The target is the CRISPR type III-B/RAMP module-associated protein Cmr5 from Chloroflexota.

Target sequence: MKTIEQELAKQVYDRVETFAEAHPVKDCPERKKYGGLAHKLPILVRTAGLAEALAFAQSRKKDEHRDKMLDDLAQALGKTDRNALADASRRAGLQEYVRLTRRTMLALKWFKRFAQSVLEVEATDEGDERGGS

Starting binder: MKLSEEQREEFEEIVEELKAQVRYLKETQGNPQADEILRELEEAGADGDAEKLKKAIKKFMEIVGDDREAYKVIVRALLFIDDIKEEERASQ

The predicted pose of the binder on its target:
Amino acid sequence: MKTIEQELAKQVYDRVETFAEAHPVKDCPERKKYGGLAHKLPILVRTAGLAEALAFAQSRKKDEHRDKMLDDLAQALGKTDRNALADASRRAGLQEYVRLTRRTMLALKWFKRFAQSVLEVEATDEGDERGGS
Amino acid sequence: MKLSEEQREEFEEIVEELKAQVRYLKETQGNPQADEILRELEEAGADGDAEKLKKAIKKFMEIVGDDREAYKVIVRALLFIDDIKEEERASQ
């Protein structure tokens, strides 16, 4: 009945909704960090490649909520956590790298949409400005 | 095919990047398919034809080996084609 895209959308929606319930205050820093990464990561993947985008996202100053977004992404893609996704991206041969990147971009499309619709975080919101907090 | 001006500029940029990768492979490995792939990339670029581009990319993927820089260009190109096709469906 459901397409692969519809299943992925459901997996992403459920995770974003759970995050929203745990952080119910609109405009809170937690939503801006999670949603901010959801907006930025698709750009990073297109410009730097999947493996480098994931490495950049993890090399930033440690932030529980950005890490949660990365873990949610990994789990929506069937990986244990953000480290498993990053490892897969570094070890993949060409065919799997293409497949994984396409699935990641599809998932990120939904993370971006739900960051806007569920978390009410826009691409121009300044969730990263506090970087060090 | 009706590409926007921005899409046409990106299409041309991607074709040139792919050609550079195929030339590098030709020079370092001597693969006999490289000239055919270069010709097909040139035709795809001249025609603005995403299906021709996709076909040329698939041939390149068969010979690219473990060249990690080529992976990035290939994936960028495939994502661009996916975007064009999605926009075509949305406009119909």

Nothing here is measured in a lab: every structure and every outcome is a computed prediction.

## Mutant 1

Binder I74 grazes target L94, and binder L78 rests on target V98. What does I74->H/L78->W do to affinity?

Prediction: It lowers it sharply. No reliable complex emerges. A polar histidine or a bulky tryptophan may fit this hydrophobic patch poorly.

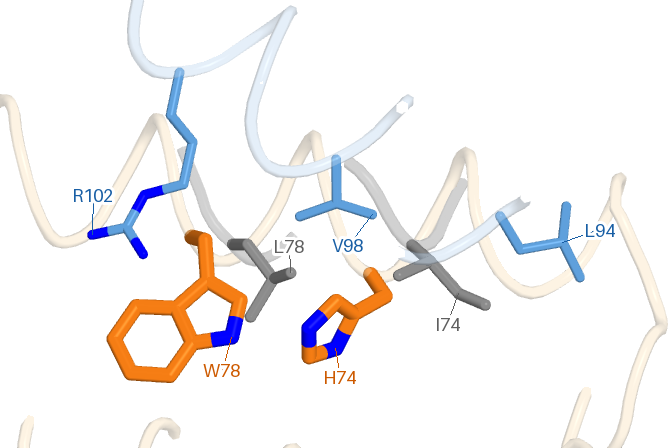
I74->H/L78->W near target L94, V98 and R102, with old side chains gray, new ones orange and target residues blue. Throughout, dashed lines are the polar contacts of just the one model drawn; only those that persist from model to model count as bonds in the text.

## Mutant 2

Binder M61 leans on target L94, which the binder's loop residue V64 just brushes. Does M61->D/V64->T give better affinity than the incumbent, the best design so far?

Prediction: No, far poorer. The binder finds no convincing placement, plausibly because a charge and a hydroxyl make poor neighbours for leucine.

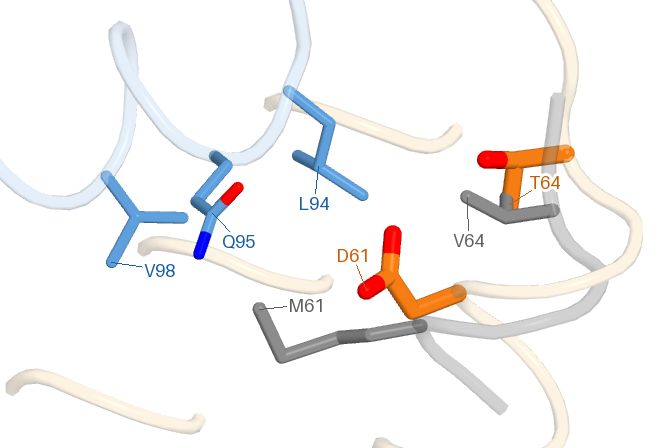
M61->D/V64->T near target L94, Q95 and V98.

## Mutant 3

Binder E69 makes no lasting target contact, while L78 sits against target V98. Does E69->S/L78->F improve binding?

Prediction: Yes, binding goes up. S69 stays clear, but F78 covers target V98 and R102, its ring perhaps suiting arginine's long side chain. Binder M61 also reaches target Q95, and binder K72 hydrogen-bonds to the target's T47 backbone. Both replacements carry forward.

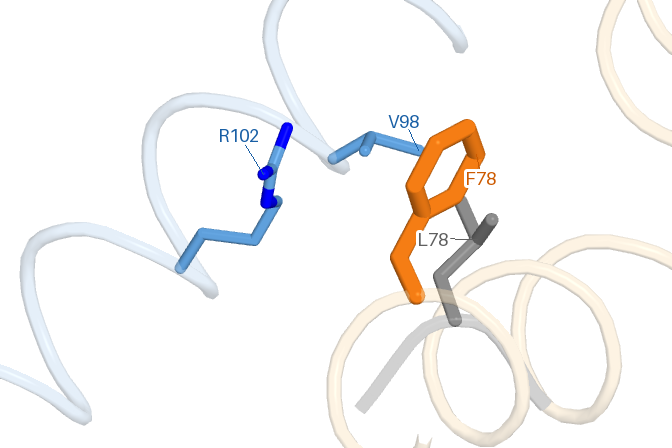
L78->F beside target V98 and R102.

## Mutant 4

Binder L79 lies against target R46, R102 and M105, and binder D83 forms a salt bridge with R46. How does L79->M/D83->N affect affinity?

Prediction: It falls steeply. M79 loses R102, and neutral N83 has no steady partner. Weaker packing and the missing charge pair could both contribute.

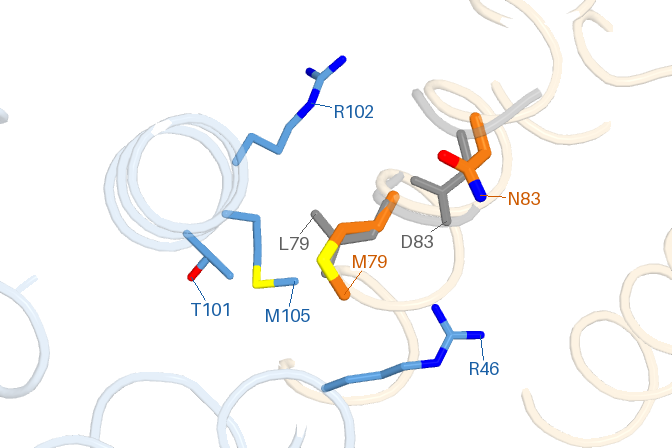
L79->M/D83->N near target R46, R102 and M105.

## Mutant 5

Binder K72 hydrogen-bonds to the target's T47 backbone, and binder V75 touches target Y97, V98 and T101. Does K72->R/V75->A beat the incumbent's affinity?

Prediction: Yes, affinity is better. R72 lies on target A48 and G49, while A75 keeps Y97 and T101. Binder L79 gains target T101, though binder M61 loses target Q95. Alanine may let the helix settle closer, but arginine could equally be responsible. Both stay.

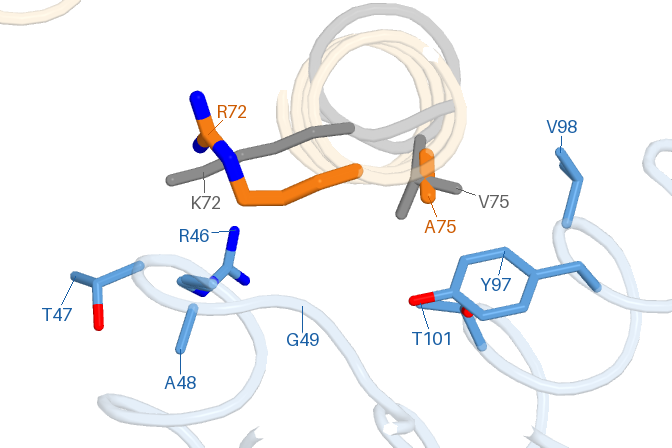
K72->R/V75->A near target A48, G49, Y97 and T101.

## Mutant 6

Binder R72 covers target A48 and G49, A75 meets target Y97 and T101, and L79 meets target T101, R102 and M105. Does R72->Q/A75->N/L79->Y strengthen binding?

Prediction: No, it binds much worse. No trustworthy arrangement appears. Larger, more polar residues at 75 and 79 may crowd the helix's contact face.

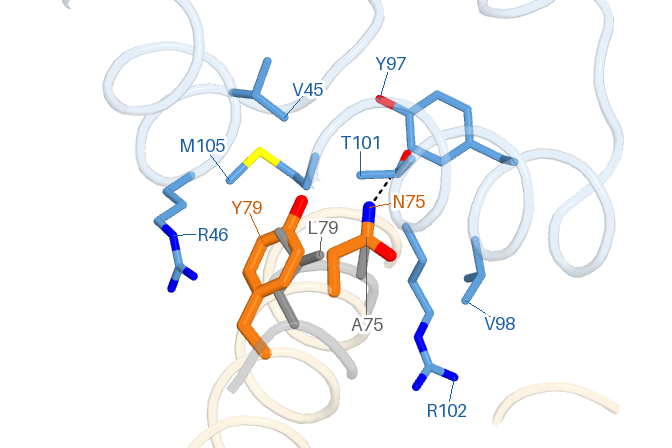
A75->N/L79->Y near target Y97, T101, R102 and M105.

## Mutant 7

Binder A75 nestles against target Y97 and T101, and binder D83 pairs with target R46. What does A75->S/D83->E do to affinity?

Prediction: Nothing meaningful; affinity holds steady. Those contacts all survive, probably because serine is still small and glutamate still negative. The incumbent stays.

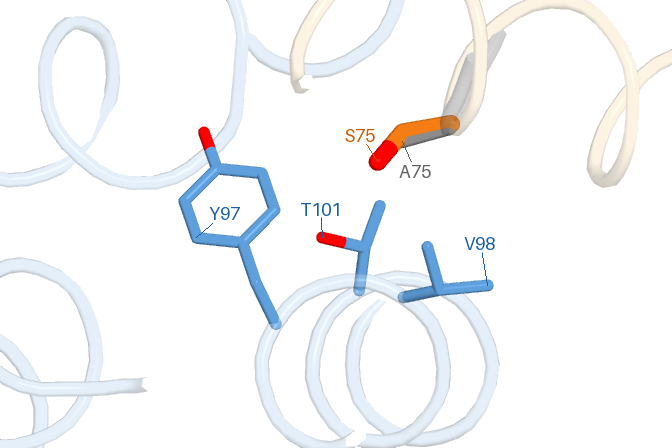
A75->S beside target Y97, V98 and T101.

## Mutant 8

Binder Y71 contacts target G93, L94 and Y97 and hydrogen-bonds to the L94 backbone. Binder R72 rests on target A48 and G49, and binder D82 pairs with target R102. Does Y71->K/R72->E/D82->R offer better affinity than the incumbent?

Prediction: No, much poorer. K71 trades its hydrogen bond for one to target A92, and E72 shifts to target Y97. R82 puts a positive charge against target R102, a likely repulsion. Binder R68 also loses its bonds to the target's R90 and A92 backbone.

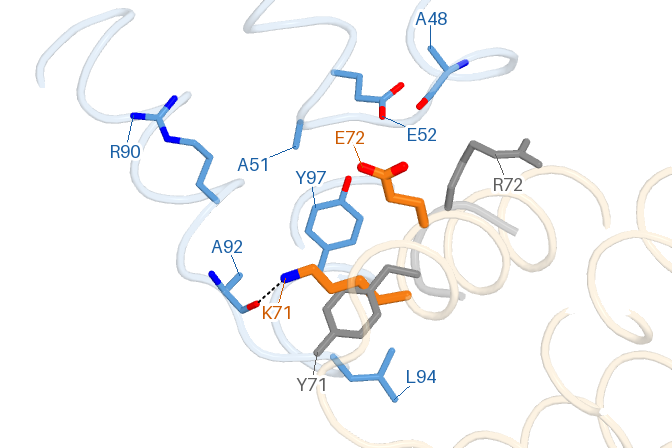
Y71->K/R72->E near target A48, A92, L94 and Y97.

## Mutant 9

Binder F78 spans target V98 and R102, and binder D83 pairs with target R46. Does F78->V/D83->N make the binder hold on better?

Prediction: No, it binds worse. V78 keeps both neighbours, though presumably with less surface, and N83 again forfeits the salt bridge.

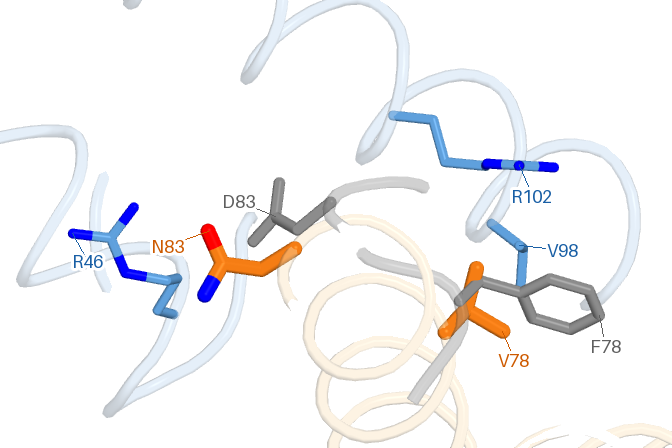
F78->V/D83->N near target R46, V98 and R102.

## Mutant 10

Binder L79 fits against target T101, R102 and M105, and binder D82 pairs with R102. Where does L79->R/D82->E take affinity?

Prediction: Far down. The complex has no dependable shape. Glutamate preserves the charge, so suspicion falls on arginine entering a partly hydrophobic site beside target R102.

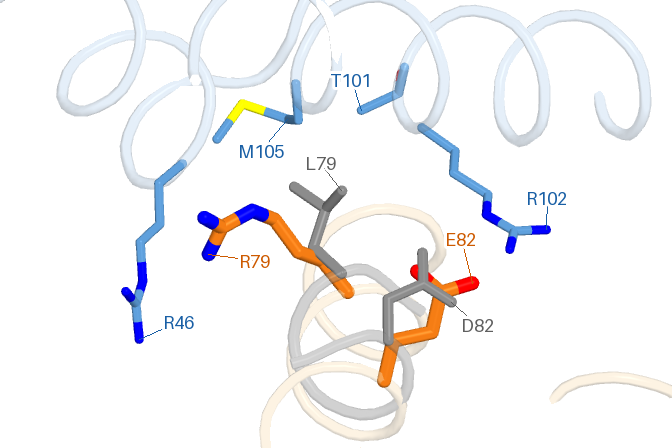
L79->R/D82->E near target R46, R102 and M105.

## Mutant 11

Binder R68 hydrogen-bonds to the target backbone at S89, R90 and A92. Binder Y71 bonds to the target's L94 backbone, and binder L79 contacts target T101, R102 and M105. Does R68->M/Y71->I/L79->F surpass the incumbent's affinity?

Prediction: No, it falls far short. The binder's position becomes uncertain. Methionine and isoleucine side chains cannot make those hydrogen bonds, and phenylalanine may be too broad for 79.

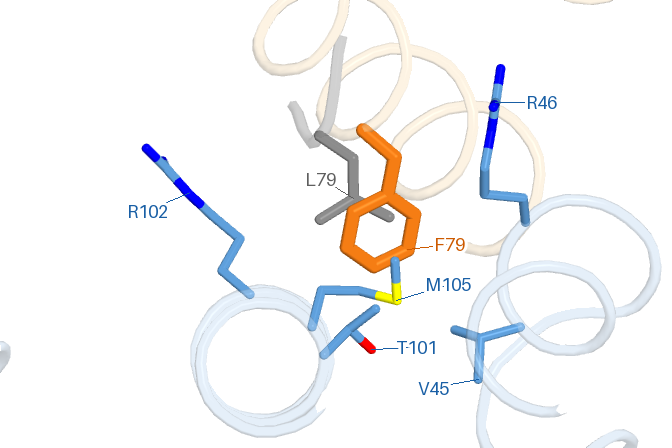
L79->F near target T101, R102 and M105.

## Mutant 12

Binder Y71 touches target G93, L94 and Y97, bonding to the L94 backbone, while binder A75 faces target Y97 and T101. Does Y71->F/A75->Y tighten binding?

Prediction: No, it weakens greatly. F71 keeps the packing but loses the hydrogen bond. Y75 bonds to the target's G49 backbone, and binder R72 loses G49. The new ring may be crowding a spot suited to small residues.

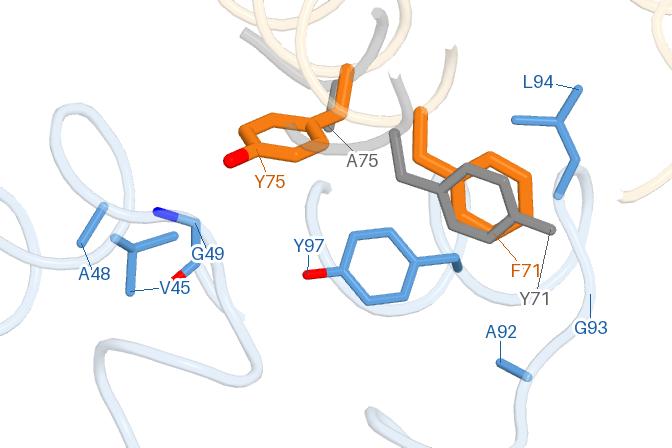
Y71->F/A75->Y near target G49, L94 and Y97.

## Mutant 13

Binder F78 covers target V98 and R102, and binder L79 touches target T101, R102 and M105. What happens to affinity with F78->L/L79->W?

Prediction: It drops heavily. L78 keeps only V98, while W79 meets target R46 and M105. Neither touches R102, which suggests that where the aromatic ring sits matters.

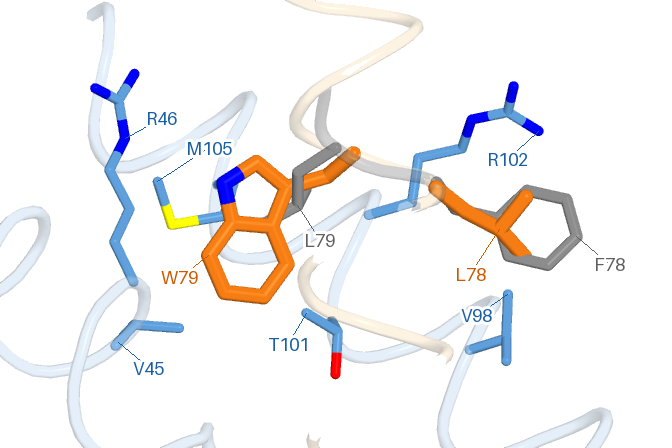
F78->L/L79->W near target R46, V98, R102 and M105.

## Mutant 14

Binder R68 bonds to the target backbone at S89, R90 and A92, and binder Y71 does so at L94. Binder D82 pairs with target R102. Does R68->K/Y71->F/D82->N improve on the incumbent's affinity?

Prediction: No, it is far poorer. K68 keeps only A92, F71 loses its hydrogen bond, and N82 has no stable partner. Binder E86 also parts from target K109. These similar-looking replacements probably remove too many polar anchors.

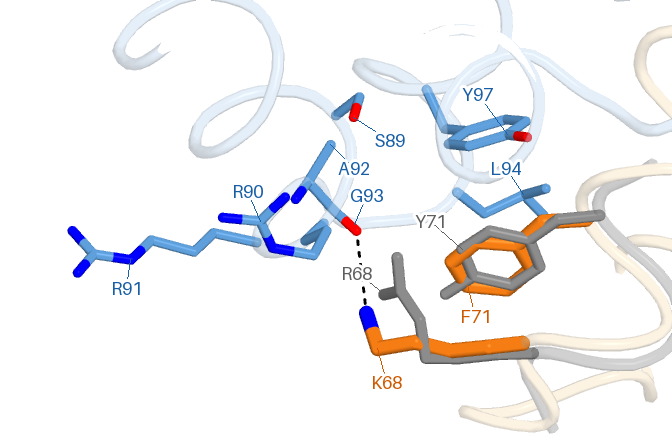
R68->K/Y71->F near target S89, R90, A92 and L94.

## Mutant 15

Binder Q29, I57 and V73 lie in the first, third and fourth helices, none in steady contact with the target. Does Q29->T/I57->V/V73->P help binding?

Prediction: Yes, binding goes up. The new residues also stay off the target, so contacts do not explain the gain. Proline might subtly reshape the binding helix. All three are kept.

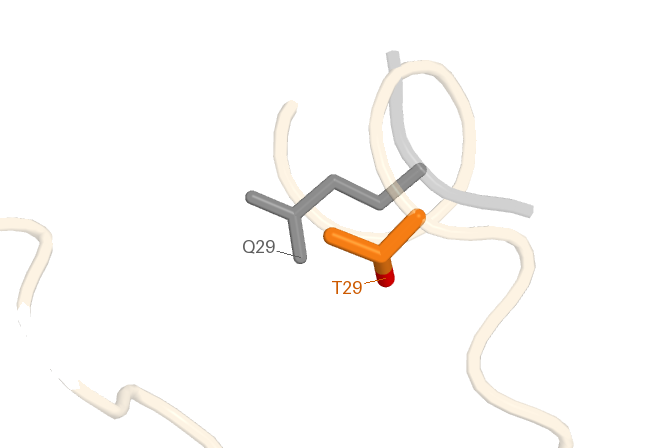
Q29->T, with no target residue near enough to draw.

## Mutant 16

Binder F78 lies across target V98 and R102, and binder D83 now pairs with both target R46 and K109. What does F78->L/D83->E do to affinity?

Prediction: It lowers it. L78 loses R102, and target K109 loses both binder partners, at 83 and 86. Glutamate at 83 was tolerated earlier, which points toward the missing ring, though the lost salt bridges may count too.

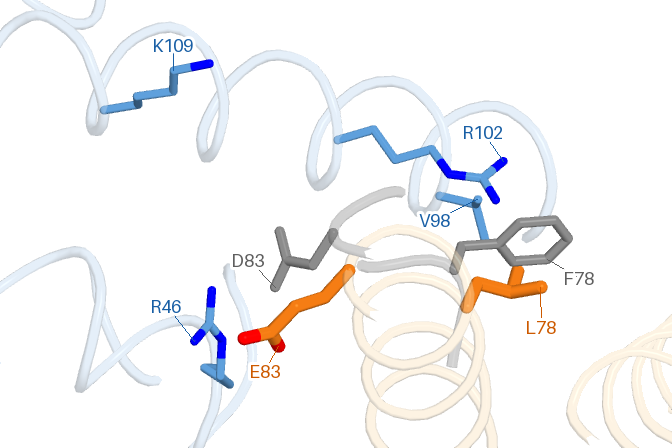
F78->L/D83->E near target R46, V98, R102 and K109.

## What this target wants

The best design is mutant 15, carrying Q29->T/I57->V/E69->S/K72->R/V73->P/V75->A/L78->F. Its modelled interface is confident, and its predicted binding is far better than the start's.

Final binder: MKLSEEQREEFEEIVEELKAQVRYLKETTGNPQADEILRELEEAGADGDAEKLKKAVKKFMEIVGDDRSAYRPIARAFLFIDDIKEEERASQ

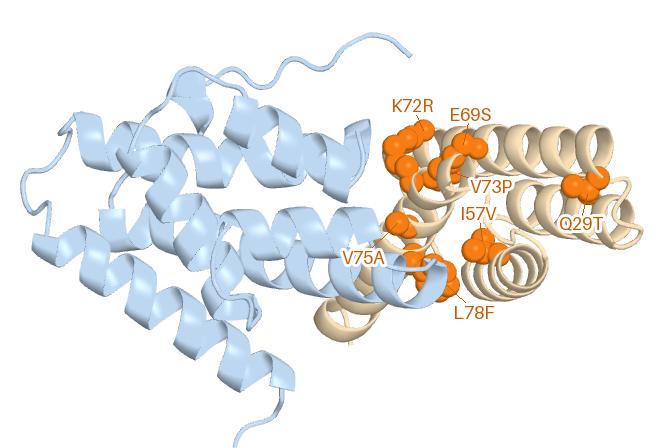
The final complex, with the target pale blue, the binder pale orange and side chains changed from the start as orange spheres.

Since replacements always came in groups, each position's preference is an inference. The predictions favor an interface built mainly on the binder's fourth helix. At one end, hydrophobic binder M61, V64 and I74 surround target L94, while binder R68 and Y71 hydrogen-bond to the nearby target backbone. Binder R72 lies over target A48 and G49.

In the middle, they favor a small residue at binder 75 against target Y97 and T101, phenylalanine at 78 across target V98 and R102, and leucine at 79. At the far end, acidic binder residues at 82, 83 and 86 meet target R102, R46 and K109.

They argue against polar replacements around target L94, bulk at binder 75, replacing binder L79, removing the hydrogen-bonding groups at 68 and 71, and neutralizing or reversing the binder's acidic patch.